Substitutions in a minibinder against a Flavobacteriales DUF493 domain-containing protein

Target sequence: MEEFEGLKVQLEQTDFPQVYFFKFIVPNKNDNVARVSALYSSDTQVQMKPSSSGKFISMSAKQVMLSADEIISIYKKASAIEGIISL

Starting binder, 83 residues: GRRRLSEAEAQELVSEMAELLDDEAIEQMMENAISEIAIRVASSKKGRKKLIKKLRKIYKKLSRKEKIEIARQILMEKIKAVL

Co-folded model of the target and the binder:
């Protein structure tokens, strides 16, 4: 079963390389912040914003991606993080 | 062990997560939802492309309030799938 089939269909209709916007919402734990940050190249800037209660953190990044498969690889790695919401 | 979330608890989490959405995130959520609908509904590559185009047209006509409401529904679905 292809969990990301819809995303792949969308991405393959676009041109590469492209700047792709990633946004994840994770439970606010230091381990989760580190794991999401590690999805990106070392020079990618990650923006973080906690929710008002502090229960969640949004983590946003823009990174140049060379292919649809490269983007999907990031989503697949992100999906292993417990409680992550991939946007 | 964890208990199943009540509807009220789930709505509270959705509202808290929705405060973290900017316009760029909402646009991406809409595009992803459109593609997922097209995959589930259309059985051919040509049919998927046509449906995506039609759904984008509908989405562009939505107000910001309507887009936010759809984004909240998407968040609810994602929360239920994860929790």
């Amino acid at each position: 079963m292809e969990e990301f089939e819809g995303l792949k269909v969308q991405l393959e209709q676009t041109d590469f390389p492209q700047v792709y916007f990633f946004k994840f919402i994770v439970p606010n734990k230091n381990d989760n912040v580190a794991r999401v940050s590690a999805l990106y190249s070392s020079d990618t800037q990650v923006q973080m914003k906690p929710s008002s209660s502090g229960k969640f953190i949004s983590m946003s990044a823009k990174q140049v991606m060379l292919s649809a498969d490269e983007i999907i690889s990031i989503y697949k790695k992100a999906s292993a993080i417990e409680g992550i919401i991939s946007l | 062990g964890r208990r199943r979330l009540s509807e009220a608890e789930a709505q509270e989490l959705v509202s808290e997560m929705a405060e973290l959405l900017d316009d760029e995130a909402i646009e991406q959520m809409m595009e992803n939802a459109i593609s997922e609908i097209a995959i589930r509904v259309a059985s051919s590559k040509k049919g998927r492309k046509k449906l995506i185009k039609k759904l984008r047209k509908i989405y562009k006509k939505l107000s910001r309030k309507e887009k936010i409401e759809i984004a909240r529904q998407i968040l609810m679905e994602k929360i239920k799938a994860v929790l």

The site lay across the target's strands and an adjoining helix. Binder helix 1 covered target I25, F56 and the S51 to S53 loop, while binder D22 and E24 paired with target K23 and K62. Binder helix 2 ran past target F21 and L87 to the helix bearing E5, G6 and V9. Helix 3 added a salt bridge to target E5, and helix 4 met the target's C-terminal residues.

All structures and binding changes here were computed from modelled interfaces, not measured. Each step changed the binder and was compared with the incumbent, the best design up to that point.

Step 1. S35Q came out behind the starting design in the prediction. In helix 2, the small serine had rested against target G6, whereas glutamine lay against target Q10. Binder I39 also lost target E5, and binder E19 fitted less closely against the serine loop. A glycine lets a neighboring helix approach closely, so the longer side chain may have disturbed that fit. S35 stayed.

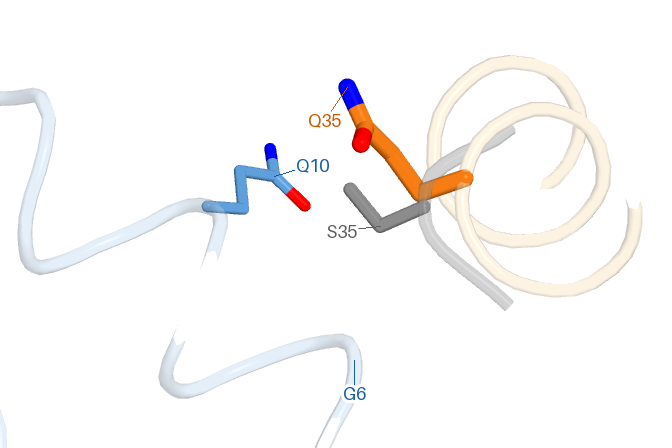
S35Q beside target G6 and Q10, with the old side chain gray, the new one orange and target residues blue. In every panel, a dashed line is a polar contact in that particular model; the description keeps to bonds found in a majority of the models.

Step 2. With E36D, predicted binding was about unchanged. This helix 2 glutamate had made no lasting contact, and the shorter aspartate, with the same charge, only grazed target G6. A hydrogen bond appeared between binder R56 and target Q13 without evident benefit, and the substitution was dropped.

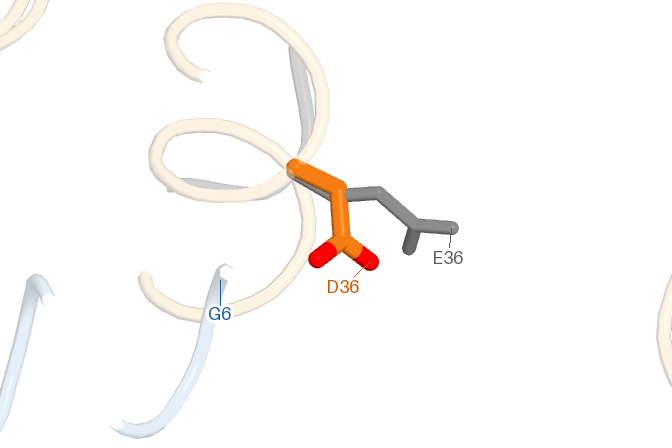
E36D with target G6.

Step 3. K49R, in binder helix 3, finished about level in the prediction. Lysine had brushed target Q13, and arginine had no consistent partner. Exchanging positive side chains at the rim apparently mattered little, and the incumbent stood.

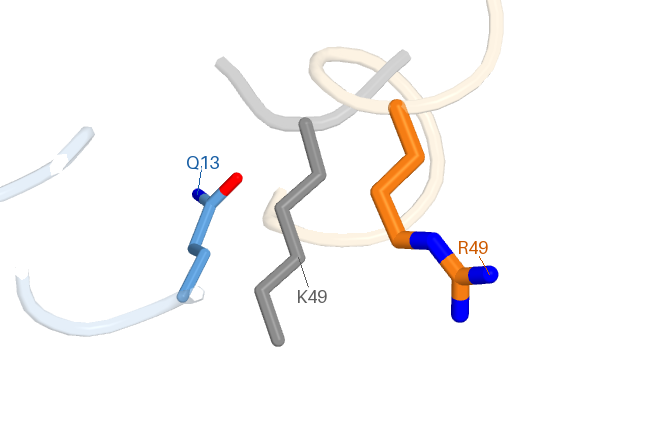
K49R with target Q13.

Step 4. E19A+E24V was expected to be a weaker binder. In helix 1, E19 had lain against target S51 and S52 and hydrogen-bonded to S52, while alanine merely skimmed target K49. In helix 2, valine preserved E24's contact with target F21 but could not form its salt bridge to target K62. New contacts at target G6, Q10 and Q13 did not compensate. Either substitution could have been responsible, and neither was kept.

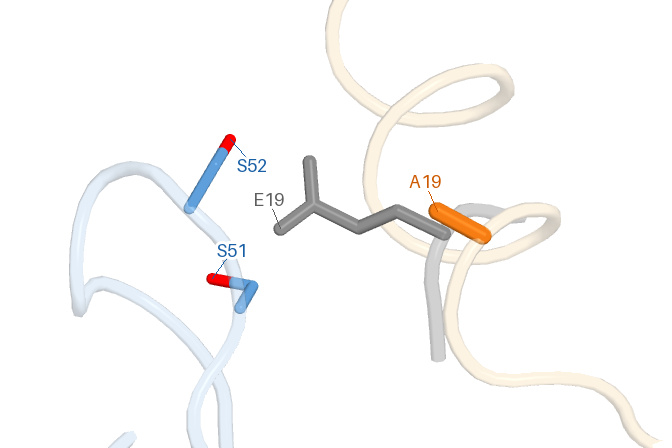
E19A with target S51 and S52.

Step 5. E19Y+I39G came out behind in the prediction. Tyrosine lay along target K49, S51 and S52 but lacked the glutamate's hydrogen bonds. In helix 2, I39 had covered target E5, G6 and V9, and glycine left only a faint touch on G6. Glycine removes nonpolar surface and tends to loosen helices, a plausible cost, though the effects were not separated. The pair was discarded.

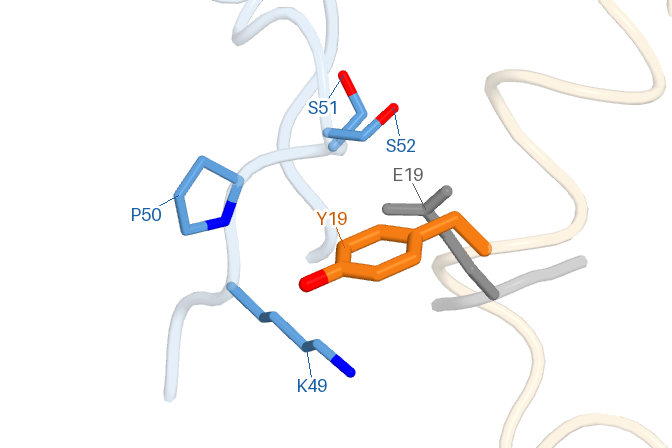
E19Y with target K49, P50, S51 and S52.

Step 6. The model expected weaker binding from E19F+I52V. Phenylalanine gave up the contacts with target S51 and S52 and scarcely reached target K49. In helix 3, the smaller valine traded a marginal contact with target Q13 for one with Q10. The larger visible change was at position 19, but the second substitution left the cause uncertain. The starting design remained the incumbent.

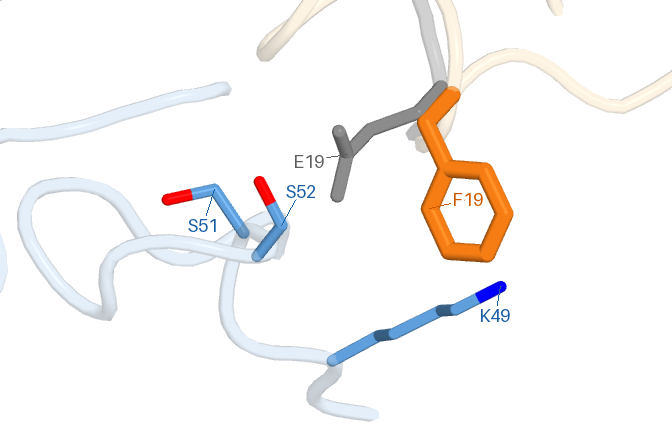
E19F with target K49, S51 and S52.

Step 7. I79R made no clear difference to the prediction. The helix 4 isoleucine had only grazed target I85, and arginine found no regular partner, although binder L21 and Q28 settled against target L87. The position seemed peripheral enough to tolerate a charge. I79 was retained.

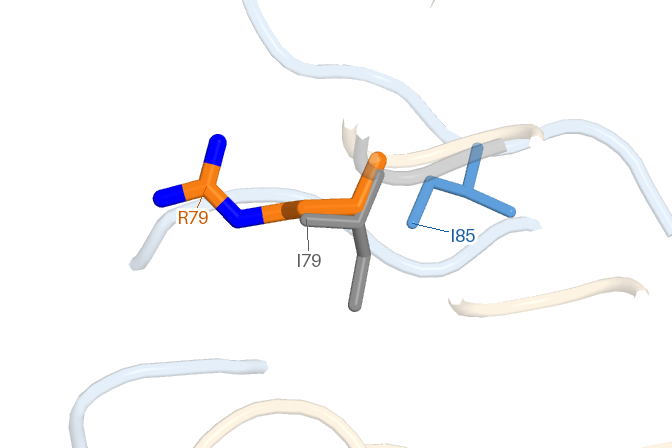
I79R with target I85.

Step 8. E19P came out ahead in the prediction. Proline lost the glutamate's contacts with target S51 and S52, including the hydrogen bonds, and only brushed target K49. Binder E16 also lost target K55. These contacts did not explain the gain. Proline restricts the backbone and may have favored a useful shape near the end of helix 1. The S52 hydrogen bonds were evidently dispensable, and this design became the incumbent.

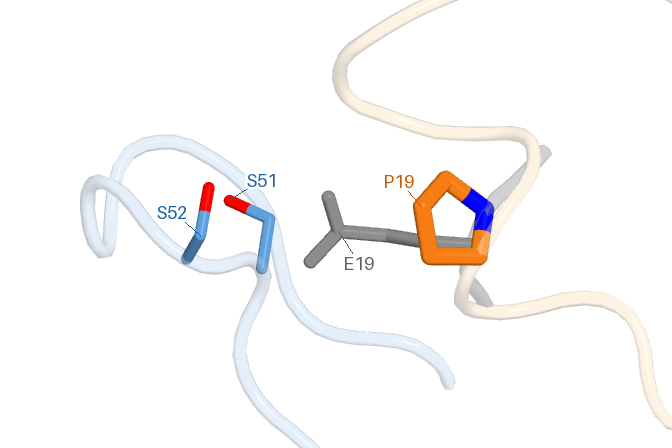
E19P with target S51 and S52.

Step 9. I39R+K78S fell far behind the new incumbent in the prediction. Arginine replaced isoleucine's close fit against target E5, G6 and V9 with glancing contacts at G6 and Q10. In helix 4, K78 had stretched along target I85 and L87 and hydrogen-bonded to the S86 backbone, whereas the short serine kept only I85. Two separate patches were eroded together, so neither could take the blame alone. Both substitutions were dropped.

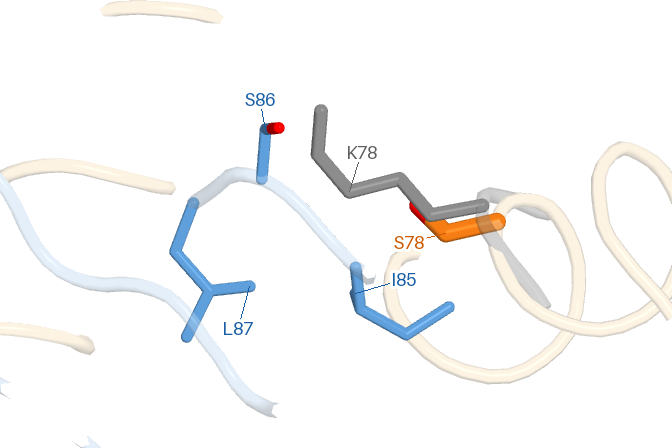
K78S with target I85, S86 and L87.

Step 10. K49R, now on the P19 background, again left predicted binding about the same. Lysine and arginine both made slight contact with target Q13, consistent with a minor role for this helix 3 position. The lysine stayed.

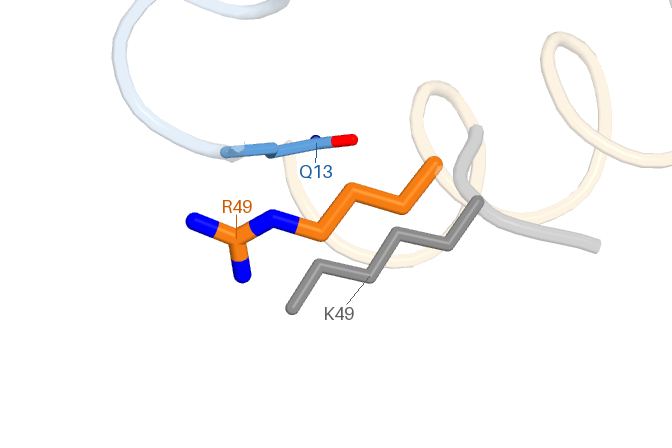
K49R with target Q13.

Step 11. P19D was expected to be a weaker binder. Aspartate kept the light touch on target K49 and added one on S52, without recovering the original glutamate's hydrogen bonds. So small a contact change offered little explanation, but the result fitted the idea that proline helped through backbone shape. P19 remained.

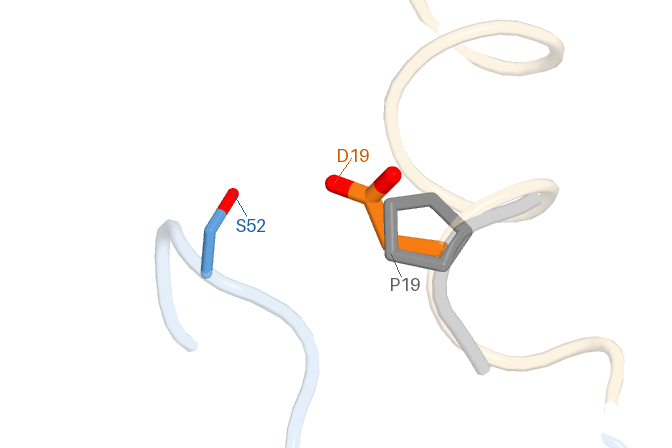
P19D with target S52.

Step 12. E16N+L75P came out far behind in the prediction, and the model could not place the binder reliably. In helix 1, E16 had hydrogen-bonded to target S51 and S53 and lain against F56. In helix 4, L75 had only skimmed target I85 and L87. The shorter, neutral asparagine might have failed to hold the loop, or proline might have broken helix 4. With no trustworthy new contacts to examine, both remained guesses, and the incumbent stood.

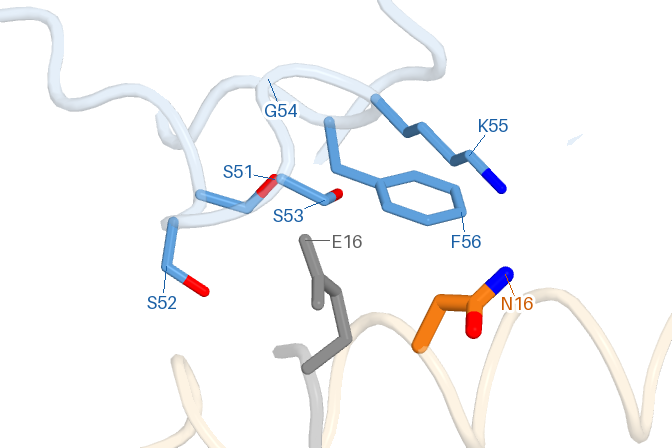
E16N with the target stretch from S51 to F56.

Step 13. For E31H, the prediction was roughly a tie. Glutamate and histidine each just reached target Q10 from helix 2, suggesting that the negative charge contributed little there. The histidine was not carried forward.

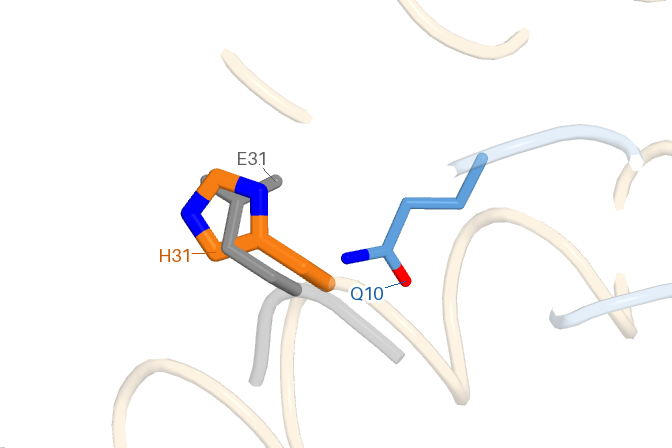
E31H with target Q10.

Step 14. L75Y+I79M was expected to be a much weaker binder and yielded no dependable bound arrangement. Both helix 4 residues had been marginal at the interface, L75 near target I85 and L87, and I79 near I85. Since position 79 had tolerated arginine, suspicion fell on the bulky tyrosine, perhaps through crowding within the binder. Neither substitution was tested alone, and neither was kept.

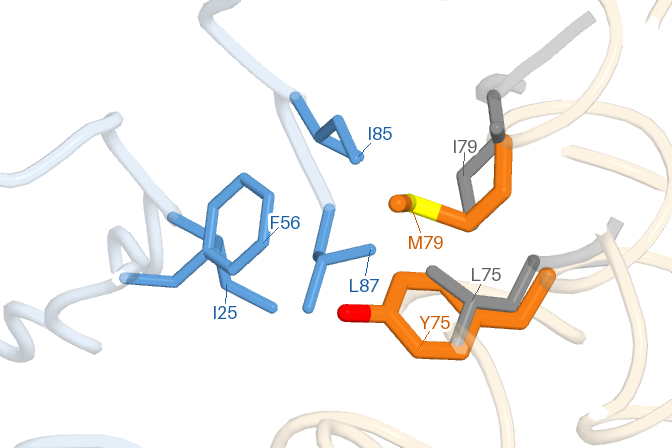
L75Y+I79M with target I25, F56, I85 and L87.

Step 15. M17L ran about even with the incumbent in the prediction. From helix 1, methionine had reached target I25, F56 and I85, while the shorter, branched leucine held only I25 and F56. Binder E16 lost target F56, and binder V82 lost target I85. Keeping nonpolar cover over I25 and F56 was apparently enough, but M17 stayed.

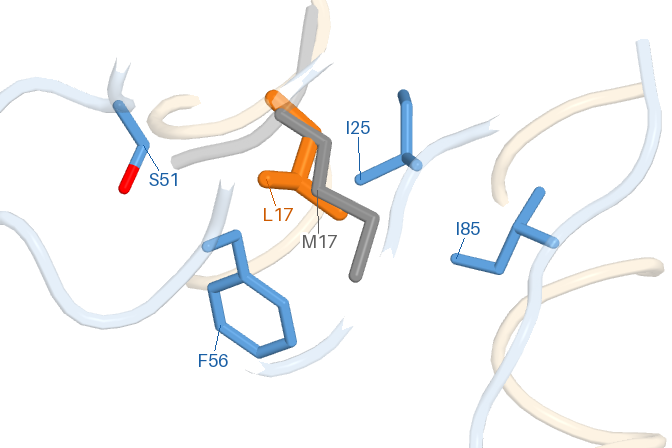
M17L with target I25, S51, F56 and I85.

Step 16. D22V landed far behind in the prediction. In the loop between helices 1 and 2, aspartate had formed a salt bridge with target K23. Valine lost it and hardly reached target F21. This single substitution probably deprived the lysine of a needed countercharge, and the branched side chain may also have suited the turn poorly. D22 was retained.

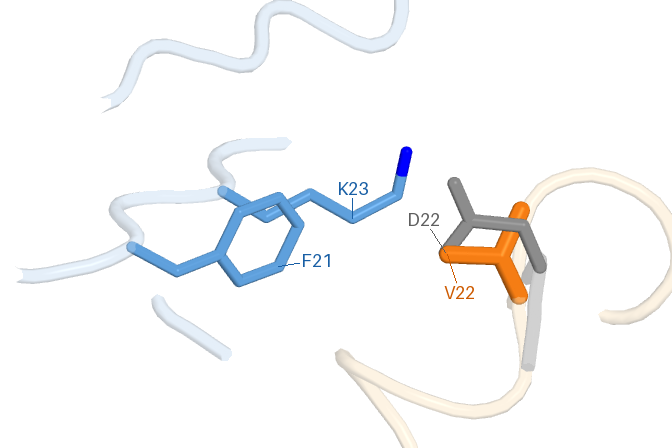
D22V with target F21 and K23.

Step 17. L20F+E31N was expected to be a stronger binder. At the end of helix 1, phenylalanine kept leucine's backbone hydrogen bond to target K23 and its contacts with target I25, K49, S51 and S58, then added P50 and F56. N31, like the glutamate, only brushed target Q10, though neighboring binder N32 gained a hydrogen bond to it. Binder A25, K78 and V82 lost some contact. The aromatic ring filling its hollow more fully was the likeliest explanation, but its effect was not isolated. Both substitutions entered the incumbent.

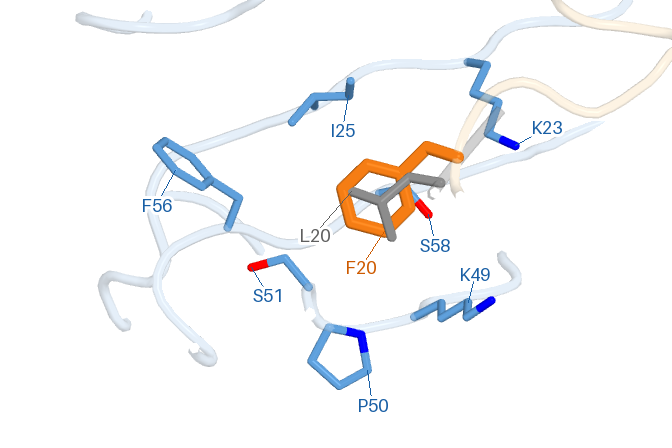
L20F with target K23, I25, K49, P50, S51, F56 and S58.

Step 18. A25L came out far behind in the prediction. The helix 2 alanine had sat lightly by target F21, K23 and L87, and leucine pressed more fully against K23 and L87. New contacts formed at target V9, Q13 and L87, but binder E16 lost target F56 and its hydrogen bond to the S53 backbone, and binder F20 lost target P50. The extra bulk probably levered helix 1 out of its seat. A25 stayed.

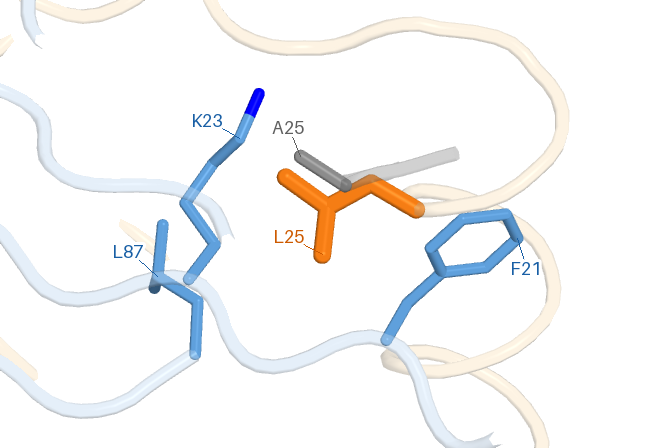
A25L with target F21, K23 and L87.

The best design was the incumbent from step 17, carrying E19P+L20F+E31N. It came out far ahead of the start in the prediction, with a confidently modelled interface.

Final binder: GRRRLSEAEAQELVSEMAPFLDDEAIEQMMNNAISEIAIRVASSKKGRKKLIKKLRKIYKKLSRKEKIEIARQILMEKIKAVL

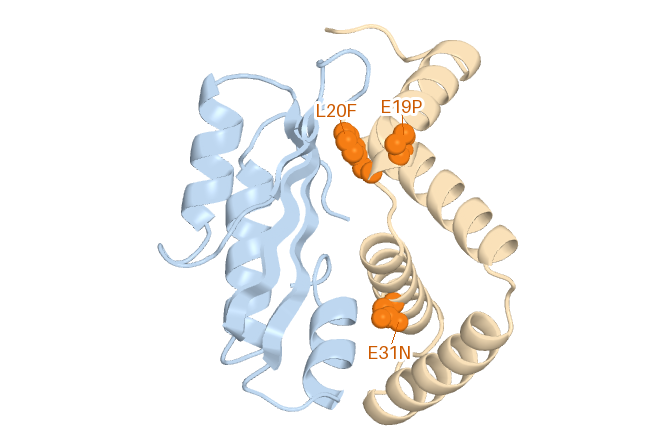
The whole final complex, with the target pale blue, the binder pale orange and side chains differing from the start as orange spheres.

Against this target, the predictions favored nonpolar cover over target I25 and F56, with methionine or leucine at binder 17 and phenylalanine at 20, the latter tested only alongside N31. They favored proline at 19 over either acidic residue, and aspartate at 22 to pair with target K23. Binder 25 and 35 did better small, as alanine and serine, where the chains approached closely.

The favored design also kept binder E16 at the target's serine loop, E24 opposite target K62, I39 against the target helix, K78 along the target's C-terminus and L75 in helix 4. These were changed only in pairs, so their individual importance was less certain. The substitutions tried singly at binder 31, 36, 49 and 79 made little difference. Above all, the predictions argued against removing the charge at 22, adding bulk at 25 or 35, and combinations that stripped established contacts or put proline or tyrosine at 75.